User: Which surface of bacterial protoporphyrinogen oxidase does this 93-residue minibinder cover?

Target: MEKICIIYDSKHNMNTEKLVLSLKETYDSIDIIKVNNFDINTLNNYQKIGLASGIYWRKFSKNIEELLNKILDSDVKNLFFIYTSGVGRVRYEKKLIKRLEEKNKICLGIFSCKGFDNYGPFKLIGGINKGKPNEDDTQNLIKFLKNIY

Starting binder: GKADKKLFNKMLRKLVKLAKKVKKWEEQDDDNVDQEKDQYFKDQLRKQARKVKKSKLSKKNKARLIEFLVDTAKMLQDFSGSKDGLIEEIRYN

Predicted complex (target, then binder):
């Protein structure tokens, strides 16, 4: 029996939380856990680990980046990633794949969608990507996870 | 007025496009910050600030666009780490 955990951080706008929690209706066997509630001692119970956050300043959130460093030094081999951003797919993905390869980890895939972004100058116009993530993004994430199983 | 609002919206659309380009560039995970790209964005922010200051916009709408440019400059400087007086120049030159 293959166990999958998605560990997420969603400190702003709740973009990532809304997206990953939508998976429970389709994938009720996947553990979906906030990063601050994740017990590192349970890591080896899972065959596949997903990390999810918005990408802020070229990287995942601080808490997800710190957890990733610990996972890269663990026995877990199979990782996947889910992120939201204000500008779509980002070049950080290439560095992330290289980090996994350097630690003999397998990247099963990286999912990306736009999320509502009210950072910095965009607050003057009430943000960009209003209404994102939306239900199409949810359906695309569901399809992405079919390829992870 | 109506003309002021129309000009404001026209100039704001251009500034939003510039801010999106800055943000997209900064979401690259590069160990070497591209100094030519950094300088390009600084020059564009300076150019747009001069255009706003010389425009026929109302004082209120000039201030709003200048603050947009300041926030964009802060976003750029948080990435590059540069402390070259860009924000002061945008506000006061």
């Amino acid at each position: 029996m293959e166990k999958i955990c998605i560990i997420y951080d969603s400190k702003h706008n709740m973009n990532t939380e809304k997206l990953v929690l939508s998976l429970k209706e389709t994938y009720d066997s996947i553990d979906i856990i906030k990063v601050n509630n994740f017990d590192i001692n349970t890591l080896n119970n899972y065959q596949k680990i997903g990390l999810a956050s918005g990408i802020y300043w070229r990287k995942f959130s601080k808490n997800i980046e710190e957890l990733l460093n610990k996972i890269l030094d663990s026995d877990v081999k199979n990782l996947f990633f889910i992120y939201t951003s204000g500008v779509g797919r980002v070049r950080y993905e290439k560095k992330l794949i290289k980090r996994l390869e350097e630690k003999n980890k397998i990247c099963l895939g990286i999912f990306s969608c736009k999320g509502f972004d009210n950072y910095g100058p965009f607050k003057l116009i009430g943000g960009i990507n209003k209404g994102k993530p939306n239900e199409d993004d949810t359906q695309n994430l569901i399809k992405f996870l079919k390829n992870i199983y | 007025g109506k003309a002021d609002k129309k000009l404001f919206n026209k100039m704001l659309r251009k500034l939003v496009k510039l801010a999106k380009k800055v943000k997209k560039w900064e979401e690259q995970d590069d160990d070497n910050v591209d100094q030519e790209k950094d300088q390009y964005f600084k020059d564009q922010l300076r150019k747009q600030a001069r255009k706003v200051k010389k425009s026929k916009l109302s004082k209120k709408n000039k201030a709003r666009l200048i603050e947009f440019l300041v926030d964009t400059a802060k976003m750029l400087q948080d990435f590059s780490g540069s402390k070259d007086g860009l924000i002061e120049e945008i506000r006061y030159n």

Advisor: Binder helices 1 and 3 cover a hydrophobic patch formed by target P121, F122, L124 and I125, and extend over target loops bearing W57 and V87. An acidic binder loop meets target R58 and K95. All structures and binding changes here are predicted, not measured. Each round is compared with the parent sequence, the best binder so far.

User: Binder D30 hydrogen-bonds through its backbone to target R58. Is D30V predicted to strengthen or weaken the complex?

Advisor: It does neither, so the parent sequence stays. Valine only grazes target R58 and K95, suggesting that aspartate is dispensable here.

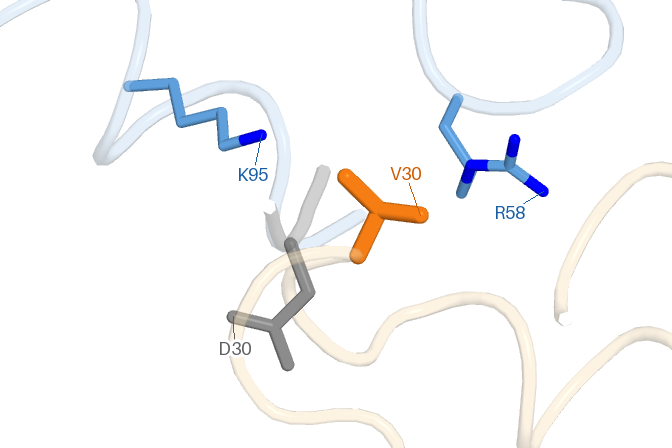
D30V near target R58 and K95, with the old side chain gray, the new one orange and target residues blue. These views use one predicted model apiece and draw its polar contacts as dashes; the text follows the consensus of the predictions, so the two can differ.

User: Binder E27 rests against target V87 and V90. Is the E27Y variant a stronger or weaker binder in the predictions?

Advisor: A stronger one, and E27Y is carried forward. The tyrosine merely brushes target R58 in this model, so the contacts do not explain the gain.

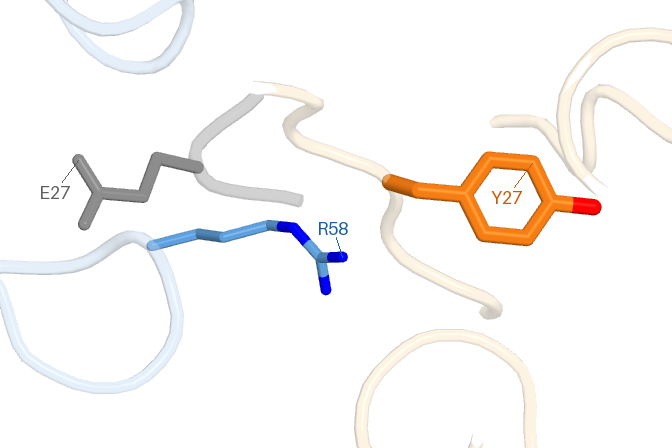
E27Y near target R58, with the old binder laid onto the new pose.

User: Binder Q28 now lightly touches target K95. Would Q28A be expected to mature affinity?

Advisor: No, predicted affinity stays flat, and glutamine remains. Alanine makes the same glancing contact, so the longer side chain probably adds little.

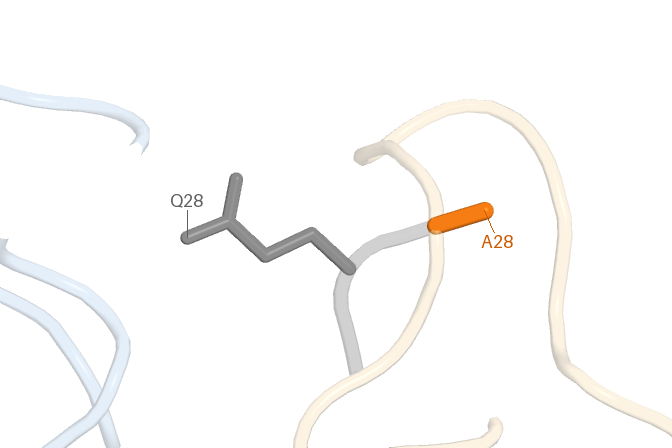
Q28A, with the old binder superimposed on the new pose.

User: Binder K23 contacts target V87 and forms a salt bridge with target D117, while binder F68 lies against target P121 and L124. Imagine K23L+F68M: how would computed affinity compare?

Advisor: It is roughly unchanged, and neither substitution is kept. Leucine loses the salt bridge but meets target G86, V87 and F122, while methionine keeps the phenylalanine's partners. New hydrophobic contact may offset the lost charge pair.

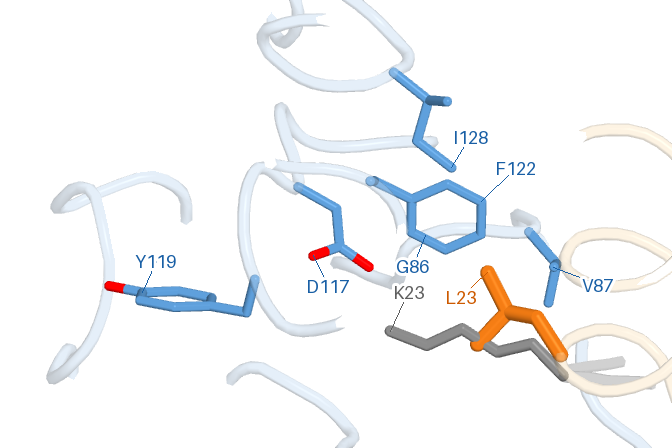
K23L among target G86, V87, D117 and F122.

User: Binder A19, in helix 1, sits against target F122. How does A19S affect the predicted favourability of binding?

Advisor: It goes down, so alanine stays. Serine still meets target F122, and binder K23 even gains a hydrogen bond to the backbone of target Y56. The likely cost is drawing a hydroxyl out of water to face a hydrophobic ring.

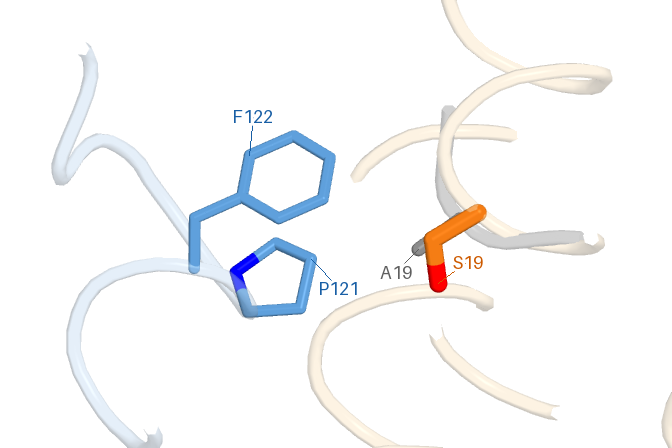
A19S beside target P121 and F122.

User: Binder D71, in helix 3, touches target G120 and P121 and pairs with the charge of target K123. Does D71E strengthen or weaken the modelled complex?

Advisor: It strengthens it and joins the parent sequence. Glutamate keeps the salt bridge and lies against target P121 and L124. Binder F68 also gains contact with target I125, and binder M75 with target Y119. The extra methylene may let the helix settle better without separating the charges.

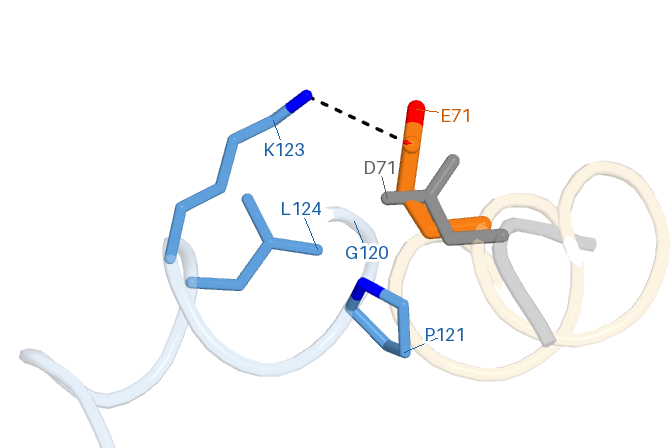
D71E with target G120, P121, K123 and L124.

User: Binder A19 still faces target F122. Is A19G predicted to give a stronger or weaker binder?

Advisor: Neither, so alanine remains. Glycine scarcely reaches target F122, but binder F68 picks up contact with that ring. This suggests that serine's difficulty is its hydroxyl, and that the methyl can be spared.

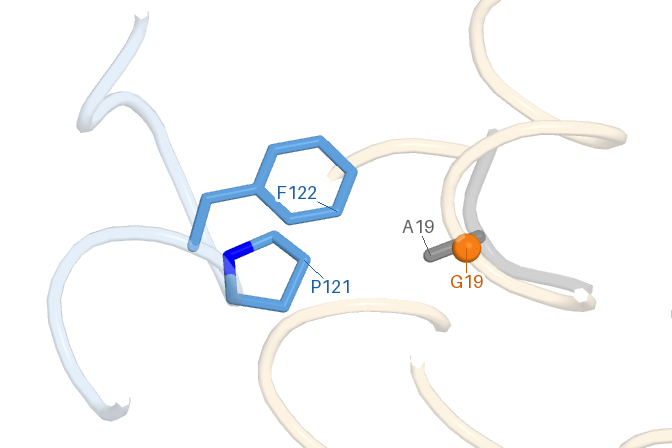
A19G beside target P121 and F122.

User: Binder L12, in helix 1, leans on target I125. Would L12I count as affinity-maturing in the predictions?

Advisor: No, computed affinity holds level, and leucine stays. Isoleucine meets the same residue, so either aliphatic shape seems adequate.

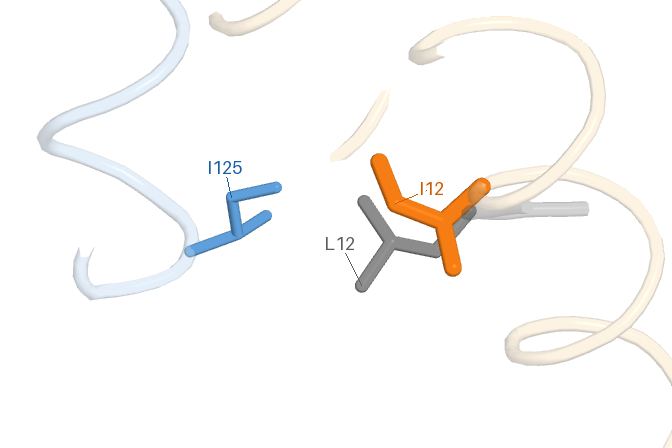
L12I next to target I125.

User: Binder E26 grazes target W57 and R58, and binder F79 rests on that arginine. How would a version with E26I+F79H compare in predicted affinity?

Advisor: It is comparable, and the pair is set aside. Both new residues only skim target R58, while binder D29 gains contact with target K95. The substitutions could each be neutral or could cancel.

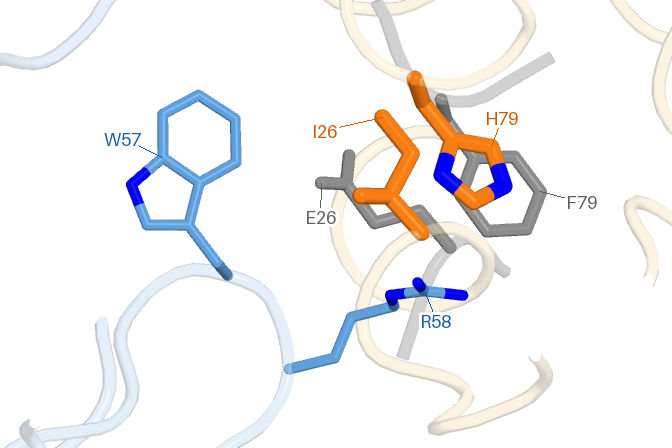
E26I+F79H near target W57 and R58.

User: Binder K23 lies on target V87 and pairs with target D117. What does K23R do to the computed favourability of binding?

Advisor: It is unaffected, so lysine stays. Arginine preserves both interactions and adds target Y119 and F122, and binder D29 again reaches target K95. Extra contact here apparently brings no net benefit.

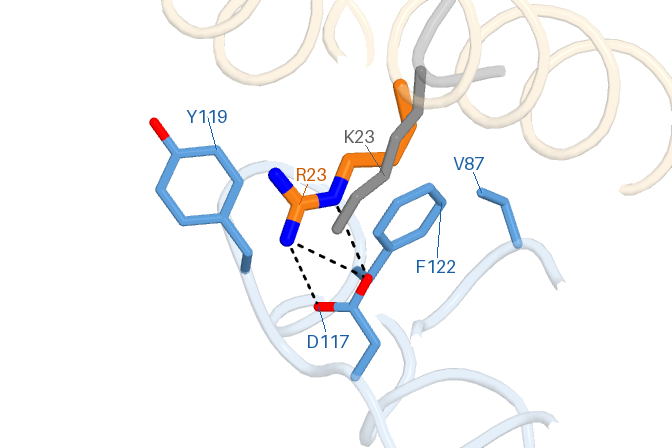
K23R among target V87, D117, Y119 and F122.

User: In the current parent sequence, binder Q28 contacts target R91. Is Q28N expected to strengthen or weaken the complex?

Advisor: It does neither and is not kept. Asparagine retains the contact and hydrogen-bonds to the backbone of target R91. With alanine also neutral, this position looks tolerant.

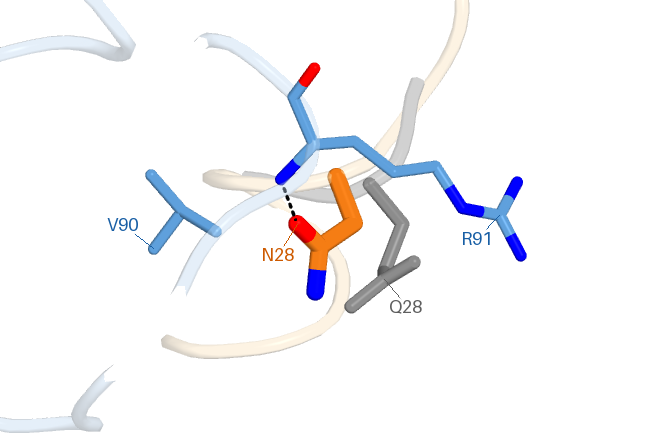
Q28N beside target V90 and R91.

User: Binder E26 lightly touches target W57 and R58, and binder D78 lies against that tryptophan. Is E26I+D78R modelled as a stronger or weaker binder?

Advisor: A stronger one, and both substitutions are carried forward. Isoleucine nestles against target W57 and R58, hydrogen-bonding through its backbone to the latter. Binder R78 meets target W57 and hydrogen-bonds to target Y119. Binder Y27 now also contacts target W57 and bonds to the backbones of target W57 and R91.

Better enclosure of the tryptophan may explain the gain. Neither substitution appears alone, and E26I+F79H is neutral, so the credit stays with the pair.

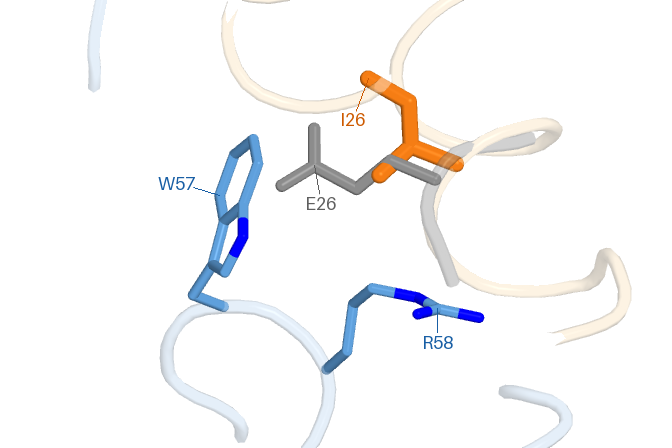
E26I beside target W57 and R58.

User: Binder L12 touches target I125, while binder D30 has a backbone hydrogen bond to target R58 and a salt bridge with target R91. Would L12Y+D30W be predicted to mature affinity?

Advisor: No, it erodes predicted affinity and is dropped. Tyrosine still meets target I125. Tryptophan keeps the backbone bond and spreads over target R58, K59, R91, Y92 and K95, but the salt bridge disappears and binder M75 loses target W57. Added bulk may disturb the fit, though either substitution could be responsible.

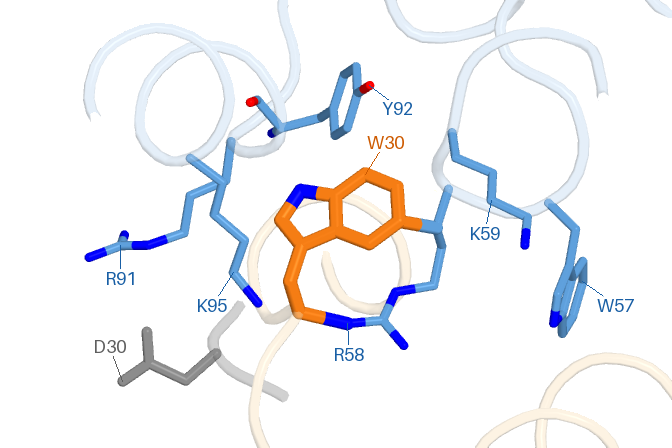
D30W among target R58, K59, R91, Y92 and K95.

User: Binder F79, in helix 3, covers target W57 and R58. Imagine changing only F79E: how would modelled affinity compare?

Advisor: It is lower, so phenylalanine stays. Glutamate forms a salt bridge with target R58, but the ring's packing is gone. Binder I26 also loses its packing against both residues, and binder Y27 its bond to target W57, although binder K24 gains target V87. The ring probably supports a cluster that one charge pair cannot replace.

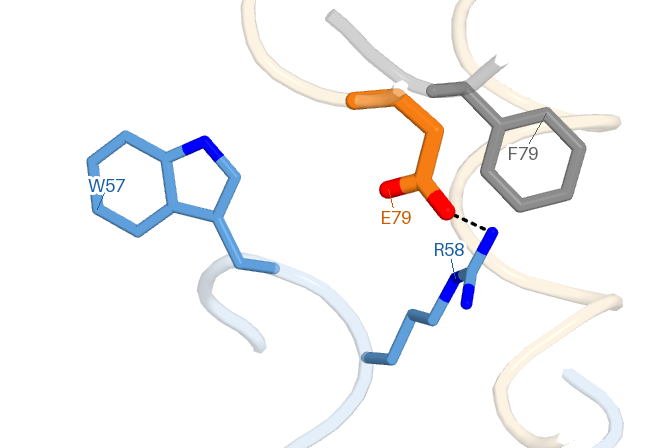
F79E beside target W57 and R58.

User: Binder D29, in the loop, hydrogen-bonds through its backbone to target R58. How does D29S affect the predicted favourability of binding?

Advisor: It goes up, and D29S enters the parent sequence. Serine makes the same backbone bond, so the contacts leave the gain unexplained.

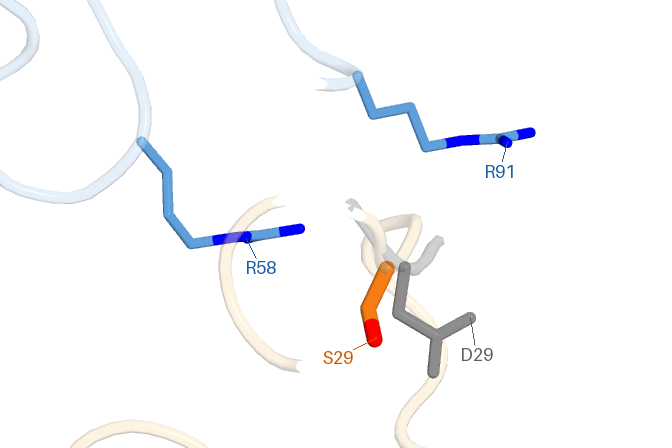
D29S near target R58 and R91.

User: Binder K23 meets target V87 and D117, and binder F79 rests on target W57 and R58. Does K23Q+F79Y strengthen or weaken the computed complex?

Advisor: It does neither, and the parent sequence stands. Glutamine hydrogen-bonds to target D117 and touches target V87 and F122. Tyrosine keeps both of phenylalanine's partners, consistent with a ring being useful there.

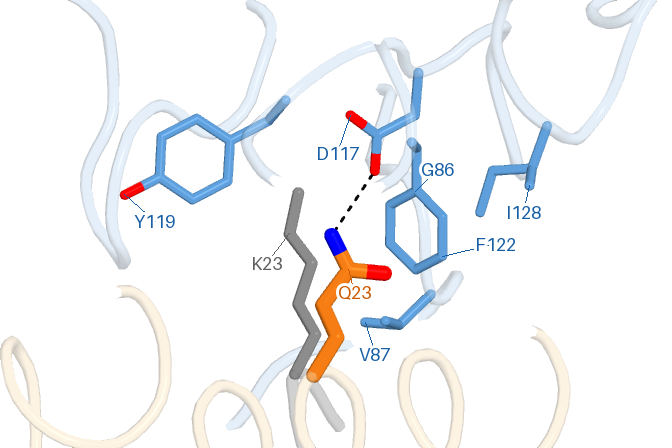
K23Q among target V87, D117 and F122.

User: Which design comes out best overall?

Advisor: The one carrying E26I+E27Y+D29S+D71E+D78R, which is predicted to bind far better than the start and has a confidently modelled interface.

Final binder: GKADKKLFNKMLRKLVKLAKKVKKWIYQSDDNVDQEKDQYFKDQLRKQARKVKKSKLSKKNKARLIEFLVETAKMLQRFSGSKDGLIEEIRYN

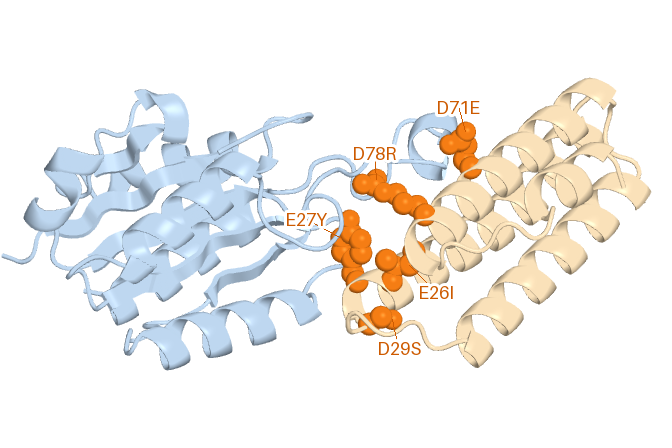
The final complex, with the target pale blue, the binder pale orange and side chains that differ from the start as orange spheres.

User: What does this target want from a binder?

Advisor: The predictions favor nonpolar cover for target P121, F122, L124 and I125, supplied by binder L12, V16, A19, F68 and M75. Beside that patch, glutamate is preferred to aspartate at binder position 71, opposite target K123.

Around target W57 and R58, they favor aromatic residues at binder positions 27 and 79, together with the pairing of aliphatic I26 and long, basic R78. Serine is preferred to aspartate at binder position 29, where the backbone makes the contact. Binder positions 23 and 28 appear tolerant.

They argue against serine at binder position 19, glutamate at 79 and the bulky L12Y+D30W combination, even though each adds new contacts.